Target, a deacetylase sirtuin-type domain-containing protein from Syntrophorhabdaceae: MADNATDRTNIEHSETAQRYDRLRKSIPFIRKPNVLLLTCGISGTFPNEVPLILQMVKEFDAFNEGNDPWNEHDFGAFDFRGEMIFWKIDDHKGHEGYELVLTVMLASEY

Starting binder, a nanobody: QVQLVESGGGLVQAGGSLRLSCAASGLTVSDYFMGWFRQAPGKEREFVAAILDDGRTFYADSVKGRFTISRDNSKNTQYLQMNSLKPEDTAVYYCAANEGSGRFPGNGIEYWGQGTQVTVSS

This is the structural model for those sequences.
Amino acid sequence: MADNATDRTNIEHSETAQRYDRLRKSIPFIRKPNVLLLTCGISGTFPNEVPLILQMVKEFDAFNEGNDPWNEHDFGAFDFRGEMIFWKIDDHKGHEGYELVLTVMLASEY
Amino acid sequence: QVQLVESGGGLVQAGGSLRLSCAASGLTVSDYFMGWFRQAPGKEREFVAAILDDGRTFYADSVKGRFTISRDNSKNTQYLQMNSLKPEDTAVYYCAANEGSGRFPGNGIEYWGQGTQVTVSS
């Protein structure tokens, strides 16, 4: 028999995933109080490919148990030109004037 | 003082297996980004695999399905199990650790091991 606490947790994760998906799929039109941040490694290593990298973040759907065990869609990774690119979404809940922060970085910058 | 010490490298025939270990001191592996990078002769360093502080794992496309990263928190050690090895896996493999704090965690990997040579012969 399914645990009611487990059912609630799954619903909360699904709602979180939908909320985070809405942010990510809004690339490049992310506005206050949400923000899109690129690390120095991304802009320094790929100065002419940022739009392509952002499109790959927008279109990312390769979630699995290993990289997304909570099914919240808050983190992803993909290979680009020999580098591993990470993206993540953090909920700042209004702290520092931000709600959701989407960060795109090299894996080595994590 | 943080130290990362790799072991388990060596010479192996194509199709064989190796298990790399990275024993950590001065940090707790379950609190850190732990990863493996490799550098082949004449090439730039490349990402191989990582395990995050929350247990999530990531792999370069070239090693997916063949390599498995893991950790043993009681031994404060991370592992890279490398199966179905190919000559193109020949490289020096480096254990890497980063605090993983903040949105901009700095200018790169905070701690590196000395590296261990893996050589895969045809």

Residue numbers simply count along each chain as shown, so the nanobody numbers follow no antibody numbering scheme. Both the structures and the verdicts here are computed, not measured, and whether any of these designs really binds is unknown.

The site on the target combines three surfaces. One is a loop running through G66, N67, P69 and D74. Next to it are strands carrying F75, A77, D79, M84 and F86. The third is the end of the chain shown, where A107, S108 and E109 are helical and Y110 is the last residue.

In the starting model, binder F33 (CDR1) rests against target F86 and Y110. In CDR2, binder R56 forms a salt bridge with target D74 and lies along N67, P69 and F75, while F58 covers N67, F75, A77 and F86. In CDR3, binder N98 hydrogen-bonds to the backbone of Y110, R103 pairs with E96, and F104 touches L37. This design is the first template. Each variant is compared with the template of its moment, and replaces it only if it is predicted to be better.

## F33D with T57Y

Q: Position 33 is in CDR1 and position 57 in CDR2. What happens when F33D puts a negative charge in place of an aromatic ring, while T57Y adds a ring?

A: The pair is predicted to impair binding, so the template stays. In the template, binder F33 sits against target F86 and Y110, and T57 shares a backbone-to-backbone hydrogen bond with G66. The variant gives no trustworthy placement, so its new contacts cannot be read. A charged aspartate probably suits the F86 and Y110 surface poorly, but the two swaps are not separated.

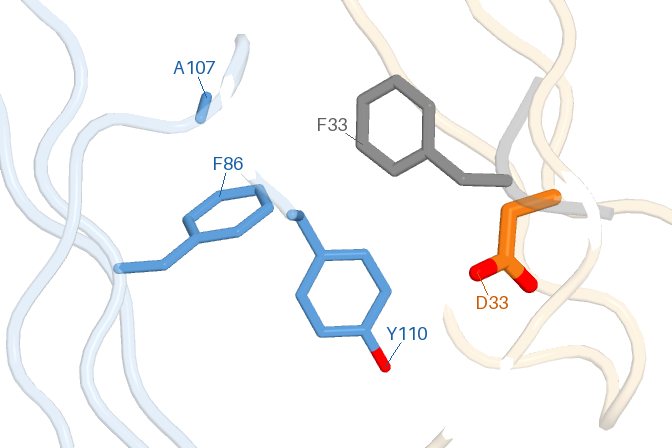
Close-up of F33D, with the old side chain in gray, the new one in orange and target residues F86, A107 and Y110 in blue. Each close-up shows one of several predicted models, with close polar atoms joined by dashes; the discussion ignores those that don't recur across predictions.

## R56L

Q: R56 is in CDR2. Can leucine, which is greasy and uncharged, stand in for this long, positively charged side chain?

A: R56L is computed to be unfavorable, and the template is unchanged. Binder R56 has a salt bridge with target D74 and also lies against N67, P69 and F75. The model finds no dependable pose with leucine. This swap is made alone, so the loss belongs to it. A likely reason is that leucine has no charge to offer D74.

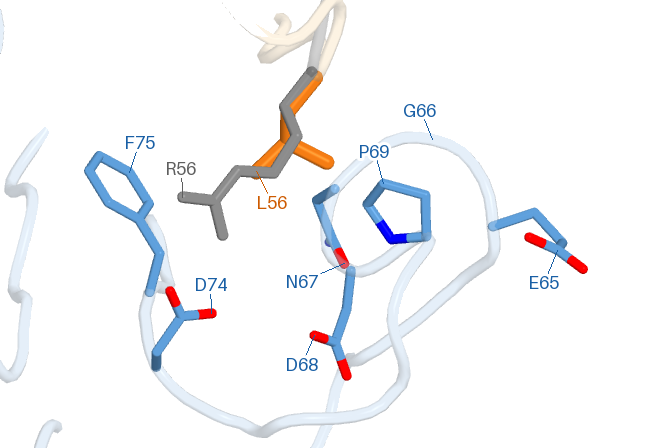
Close-up of R56L laid onto the earlier design's pose, with target residues including N67, P69, D74 and F75.

## G106I

Q: G106 lies in CDR3 and has no side chain. What does a branched, bulky isoleucine do there?

A: This swap is predicted to be harmful, and glycine stays. Binder G106 only grazes target E109 in the template, so little contact is at stake. With isoleucine the pose becomes unreliable. The added bulk may crowd a spot where the loop runs close to the target.

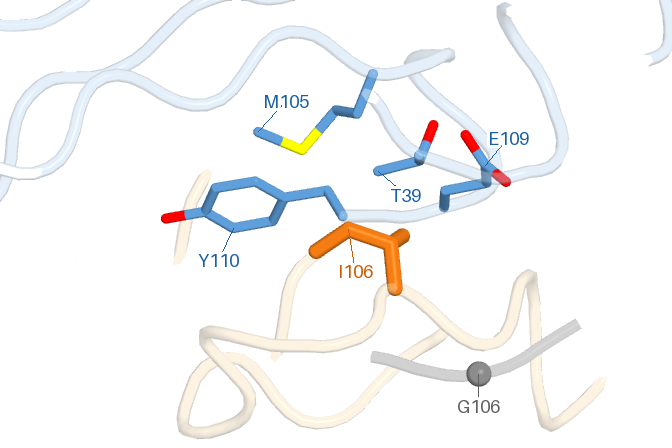
Close-up of G106I laid onto the earlier design's pose, with target residues T39, M105, E109 and Y110.

## R103L

Q: R103 is another CDR3 residue. What does the interface gain or lose when leucine replaces its positive charge?

A: R103L is predicted to improve binding by a large margin, and it becomes the new template. The old arginine touches target H92 and forms a salt bridge with E96. Leucine gives up that bridge and rests against D90 and H92. Elsewhere, binder R56 gains a hydrogen bond to the backbone of N67. The salt bridge with E96 seems to be worth little here, which is a reminder that not every charge pair pays its way.

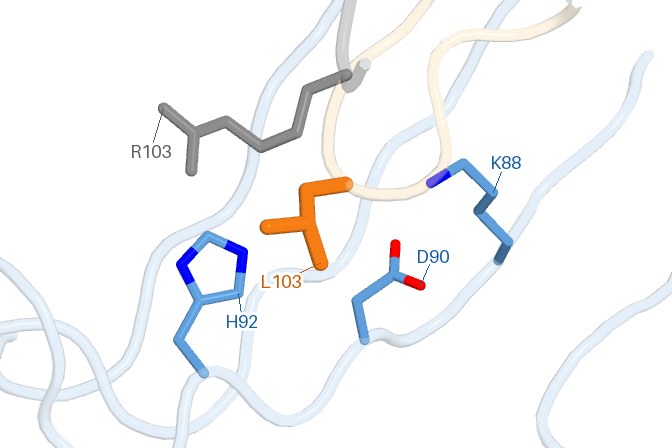
Close-up of R103L, with the old binder laid onto the new pose and target residues K88, D90 and H92.

## N107D

Q: N107 sits late in CDR3. The swap to aspartate keeps the size almost the same but adds a negative charge. Does the interface notice?

A: It does: N107D is computed to be unfavorable against the R103L template, which is kept. Yet neither asparagine nor aspartate holds a steady contact with the target. The contacts therefore offer no explanation for the loss.

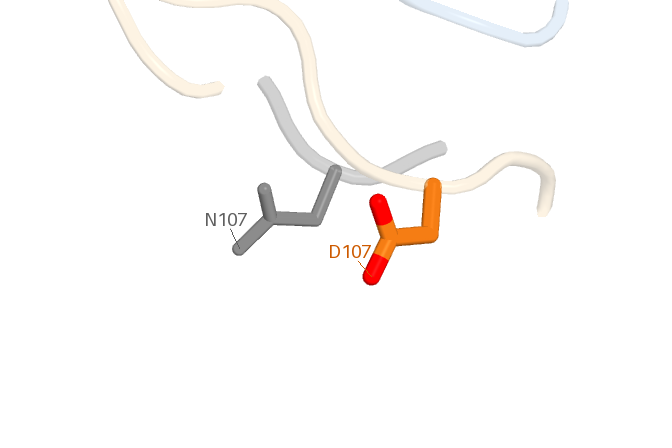
Close-up of N107D, where no target residue is close enough to be drawn.

## R56N with G100N

Q: Here asparagine arrives twice, at position 56 in CDR2 and at position 100 in CDR3. Is a short polar side chain enough at 56, and is any side chain welcome at 100?

A: Together the swaps are predicted to be very harmful, and neither is kept. In the template, binder R56 bridges to target D74, hydrogen-bonds to the backbone of N67, and lies against N67, P69, W70 and F75. G100 only brushes Y110. The variant has no reliable pose. Asparagine is polar, but it is shorter than arginine and uncharged, which may be why it cannot replace it. The share owed to G100N is unknown.

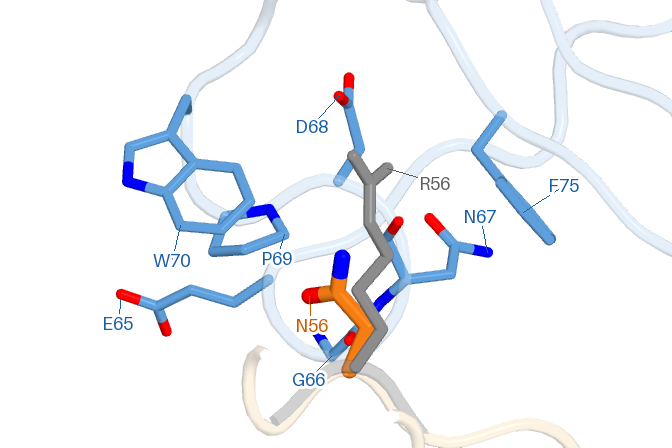
Close-up of R56N laid onto the earlier design's pose, with target residues including N67, P69, W70 and F75.

## L52V with F104T

Q: L52V trims a greasy CDR2 side chain slightly. F104T exchanges a large CDR3 ring for a small polar group. Does the smaller pair hold on?

A: The pair is predicted to improve binding, and both swaps enter the template. Binder residue 52 gives up target F75 but keeps Y110. Residue 104 leaves L37 and H92, settles against K88, T103 and M105, and hydrogen-bonds to D90. Nearby, binder D53 gains a hydrogen bond to Y110, and F58 reaches G76. A small polar side chain may suit the charged surroundings of K88 and D90 better than a ring, though the gain cannot be assigned to either swap.

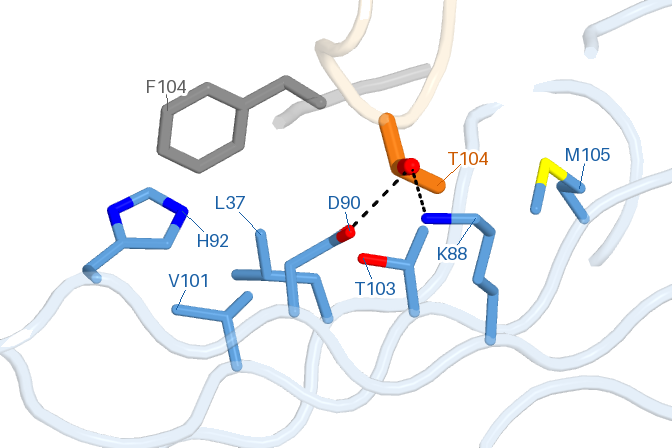
Close-up of F104T, with target residues including L37, K88, D90, T103 and M105.

## L103E with T104N

Q: Two neighbors in CDR3 change together. L103E brings in a negative charge, and T104N trades one small polar side chain for another. How does this edge of the loop respond?

A: The double swap is computed to be favorable, and both changes are carried forward. On paper this is surprising. Binder E103 lies against target D90, which has the same charge, and N104 loses every steady contact that T104 had. Other parts of the loop do gain: the S101 backbone hydrogen-bonds to Y110, and P105 touches M105 and E109. The improvement may come from this resettling, since the contacts of the new side chains do not explain it.

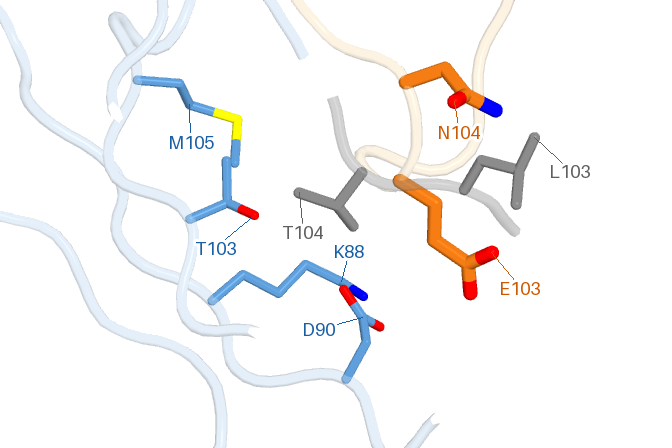
Close-up of L103E and T104N, with target residues K88, D90, T103 and M105.

## R56G with G106F

Q: In CDR2, R56G removes a side chain entirely. In CDR3, G106F adds a large ring where there was none. Can one offset the other?

A: No; the variant is predicted to impair binding severely, and the template stands. Binder R56 still has its salt bridge with target D74, its hydrogen bond to the N67 backbone and its broad contact with the loop. G106 now shares a backbone-to-backbone hydrogen bond with E109. None of this can be traced in the variant, whose pose is not credible. Glycine at 56 has neither charge nor reach, which probably matters, but the ring at 106 may also do damage.

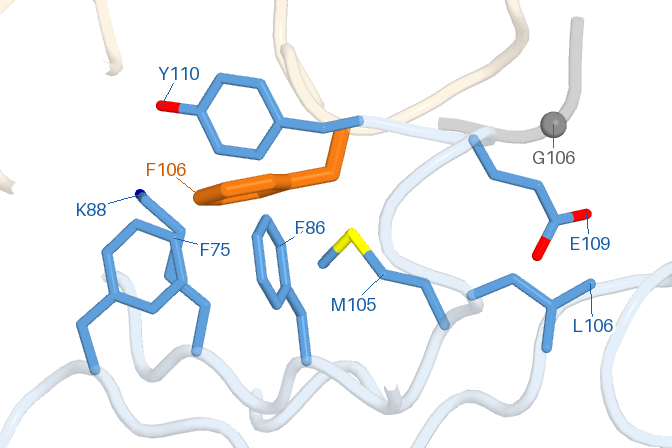
Close-up of G106F laid onto the earlier design's pose, with target residues including M105, E109 and Y110.

## F58I with S101Q

Q: F58I, in CDR2, replaces a flat ring with a smaller branched side chain. S101Q, in CDR3, lengthens a polar one. Is greasy character alone enough at 58?

A: The combination is predicted to be very harmful, and neither swap is adopted. Binder F58 covers target N67, F75, G76, A77 and F86, whereas I58 keeps only F75 and F86. Q101 touches Y110 but loses the backbone hydrogen bond that S101 made to it. Binder F33 also loses A107, and D53 loses its bond to Y110. Isoleucine is probably too small to cover what the ring covers, although S101Q may share the blame.

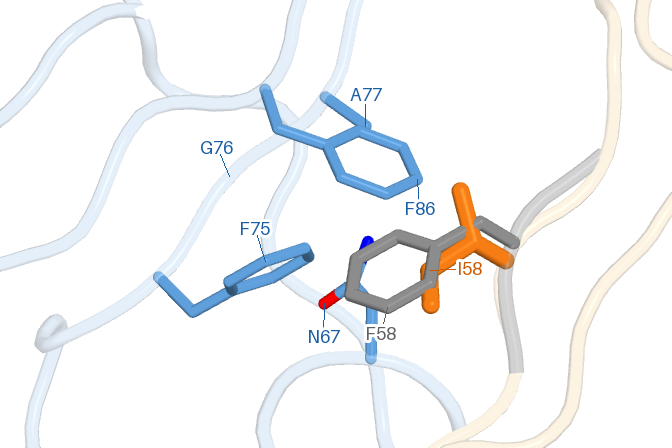
Close-up of F58I, with target residues N67, F75, G76, A77 and F86.

## T57Y with S101W

Q: Two aromatic rings arrive at once, T57Y in CDR2 and S101W in CDR3. Does more surface mean a better interface?

A: Not here: the variant is computed to be unfavorable, and the template remains. Binder Y57 keeps the backbone bond to target G66 and touches that residue too. W101 reaches K88, T103, M105 and Y110 and hydrogen-bonds to D90. In exchange, the S101 backbone bond to Y110 disappears, F33 loses A107, and F58 loses G76. The contact list looks richer, so it does not fully explain the result. Rings this large may disturb contacts that were already working.

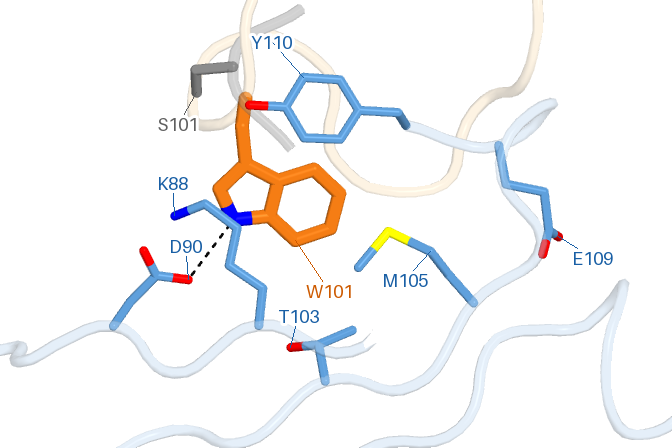
Close-up of S101W, with target residues including K88, D90, T103, M105 and Y110.

## V52R with D54Y

Q: Both changes fall in CDR2. V52R turns a small greasy side chain into a long charged one, and D54Y turns an acid into a ring. Will the loop accept them?

A: This pair is predicted to be very harmful, and both template residues stay. Binder V52 rests on target Y110, and D54 lies against W70. With both replaced, the model offers no placement that can be trusted. Arginine is long and charged, so it may fit badly where valine meets Y110. The effect of D54Y alone is untested.

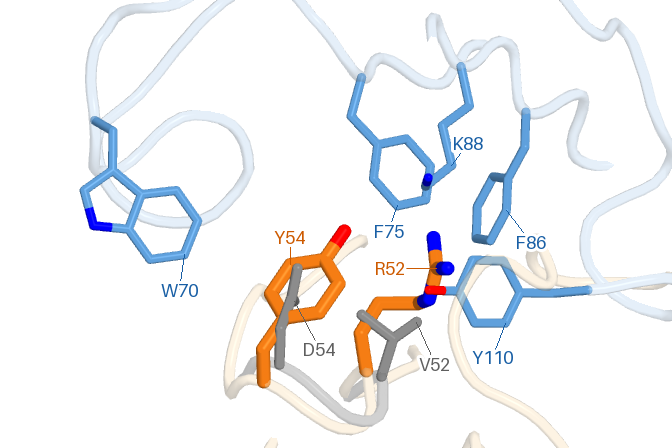
Close-up of V52R and D54Y laid onto the earlier design's pose, with target residues including W70, F75 and Y110.

## V52L with N98D

Q: V52L brings back the leucine that the starting design had in CDR2. N98D gives a CDR3 asparagine a negative charge. Is this a small step or a big one?

A: It is a big one, as the variant is predicted to impair binding badly and is not kept. Binder V52 touches target Y110, and the N98 side chain hydrogen-bonds to the backbone of Y110. Neither contact can be followed in the variant, which lacks a sound pose. Leucine held this position in earlier templates, so it is not ruled out in itself. The new charge at 98 may upset the bond to Y110, but the pair leaves this open.

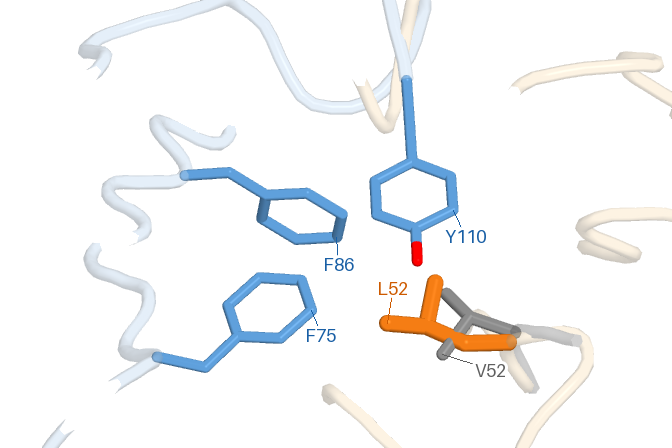
Close-up of V52L laid onto the earlier design's pose, with target residues F75, F86 and Y110.

## N107D on the present template

Q: The same CDR3 swap now meets a template that carries V52, E103 and N104. Does aspartate fare as it did before?

A: This time N107D is predicted to be harmless, with no real change either way, so asparagine stays. Residue 107 again has no steady contact with the target, and the only gain is that binder F37, in the framework, touches S108. Position 107 seems to matter little directly, and its effect appears to depend on the rest of the design.

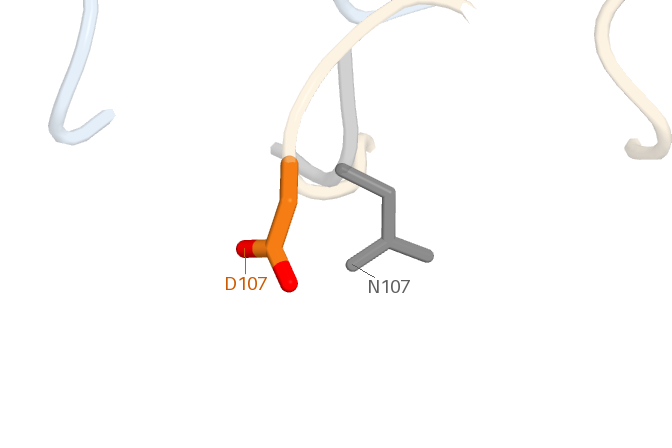
Close-up of N107D on this template, where no target residue is close enough to be drawn.

## G102S with I109F

Q: Both swaps enlarge CDR3 side chains. G102S adds a small polar group, and I109F replaces a branched side chain with a ring. Is there room?

A: Apparently not, since the pair is computed to be strongly unfavorable and the template is kept. Binder G102 lightly meets target K88, M105 and Y110. I109 rests on S108 and shares a backbone-to-backbone hydrogen bond with it. The variant yields no dependable pose. Added size in a close-fitting loop is a plausible cause, but neither swap is isolated.

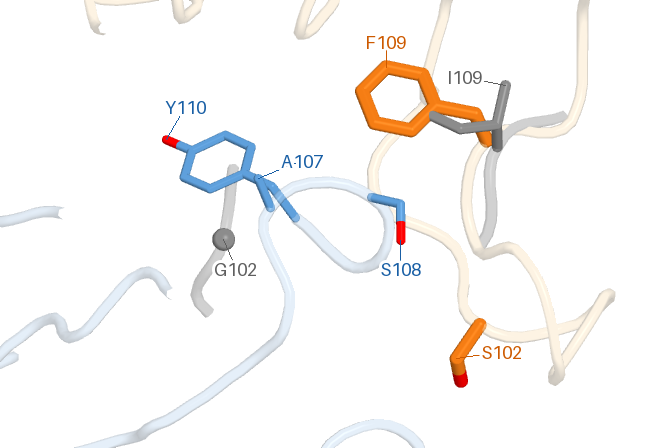
Close-up of G102S and I109F laid onto the earlier design's pose, with target residues A107, S108 and Y110.

## F33Y with T57L

Q: F33Y keeps the CDR1 ring and adds a hydroxyl group. T57L makes a CDR2 side chain larger and greasy. Are these gentle changes tolerated?

A: They are predicted to be very harmful together, and neither is carried forward. Binder F33 rests against target F86, A107 and Y110, and T57 keeps its backbone bond to G66. The variant has no pose worth reading. The extra polar group may sit poorly in a greasy contact, but T57L could equally be at fault.

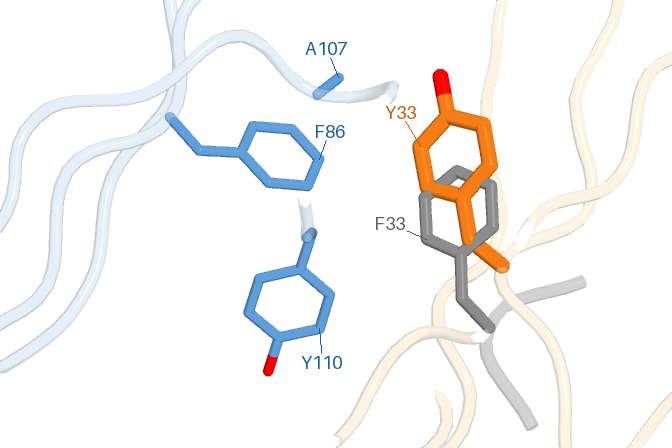
Close-up of F33Y, with target residues F86, A107 and Y110.

## V52Y with S101V

Q: V52Y puts a large ring in CDR2, while S101V makes a CDR3 side chain greasy. Does the nanobody stay where it was?

A: It does not, and the variant is predicted to impair binding severely, so the template is unchanged. The binder docks differently: Y52 now lies against target P28 and P51, and V101 against L36 and L38. The contacts of V52 with Y110 and of the S101 backbone with Y110 are gone. Greasier side chains may favor other greasy patches on the target, though which swap drives the move is unclear.

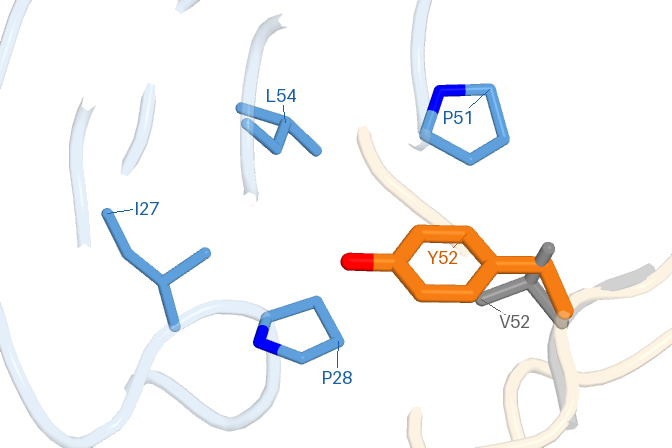
Close-up of V52Y, with the old binder laid onto the new pose and target residues I27, P28, P51 and L54.

## T57H with E99W

Q: T57H places a larger polar ring in CDR2, and E99W replaces a CDR3 acid with the largest side chain of all. What does the interface make of them?

A: The two swaps are predicted to be very harmful, and the template keeps both original residues. The contacts hardly show why. Binder H57 keeps the backbone bond to target G66 and also touches that residue. Residue 99 only skims Y110, before and after. F37 gains S108, while F58 loses G76. That is too little to account for such a large drop.

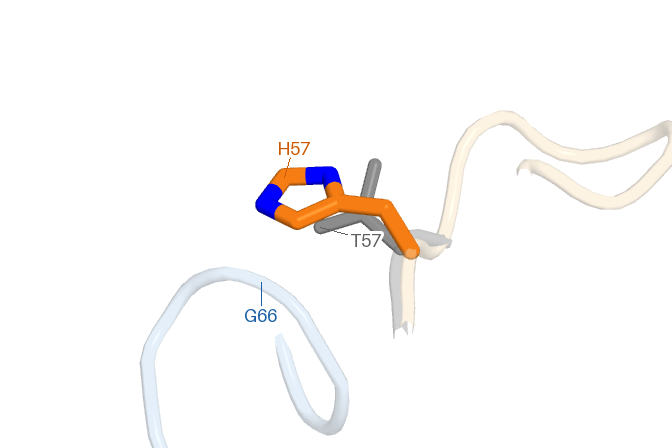
Close-up of T57H, with target residue G66.

## The final design

The best design is therefore the template that came out of L103E with T104N. It differs from the start at three positions, now V52, E103 and N104, and is predicted to be far better than the starting design.

Final binder: QVQLVESGGGLVQAGGSLRLSCAASGLTVSDYFMGWFRQAPGKEREFVAAIVDDGRTFYADSVKGRFTISRDNSKNTQYLQMNSLKPEDTAVYYCAANEGSGENPGNGIEYWGQGTQVTVSS

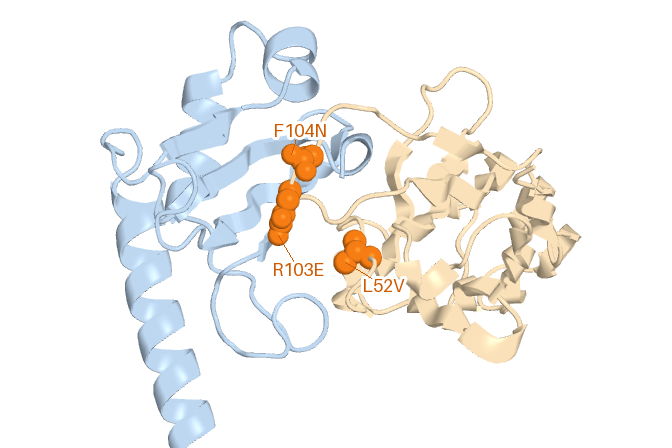
The whole final complex, with the target in pale blue, the binder in pale orange and the side chains that differ from the start as orange spheres.

## What this target wants from a binder

The predictions favor an arginine at 56 above all. It reaches target D74, the N67 backbone and the surface around P69, W70 and F75. Leucine alone is unfavorable there, and asparagine and glycine fail in pairs. They also favor aromatic rings at 33, against F86, A107 and Y110, and at 58, across N67 to A77 and F86. The evidence for both rings comes from paired swaps.

At 52, a small greasy valine facing Y110 looks suitable. Arginine, tyrosine and a return to leucine all do badly, but always with a partner swap. Threonine at 57, asparagine at 98 and serine at 101 are best left alone for the same qualified reason. Glycine at 106 has firmer support, because isoleucine is harmful there by itself.

The edge near D90 is more forgiving. Losing arginine at 103 helps greatly on its own, and small polar residues at 104 accompany both later gains. Position 107 carries no steady contact, and its swap is harmful in one template and harmless in another.

What the predictions advise against is bulk or new charge in the close-fitting loops, and trust in contact counts alone: a tryptophan at 101 touches more of the target, and its variant is still predicted to be worse.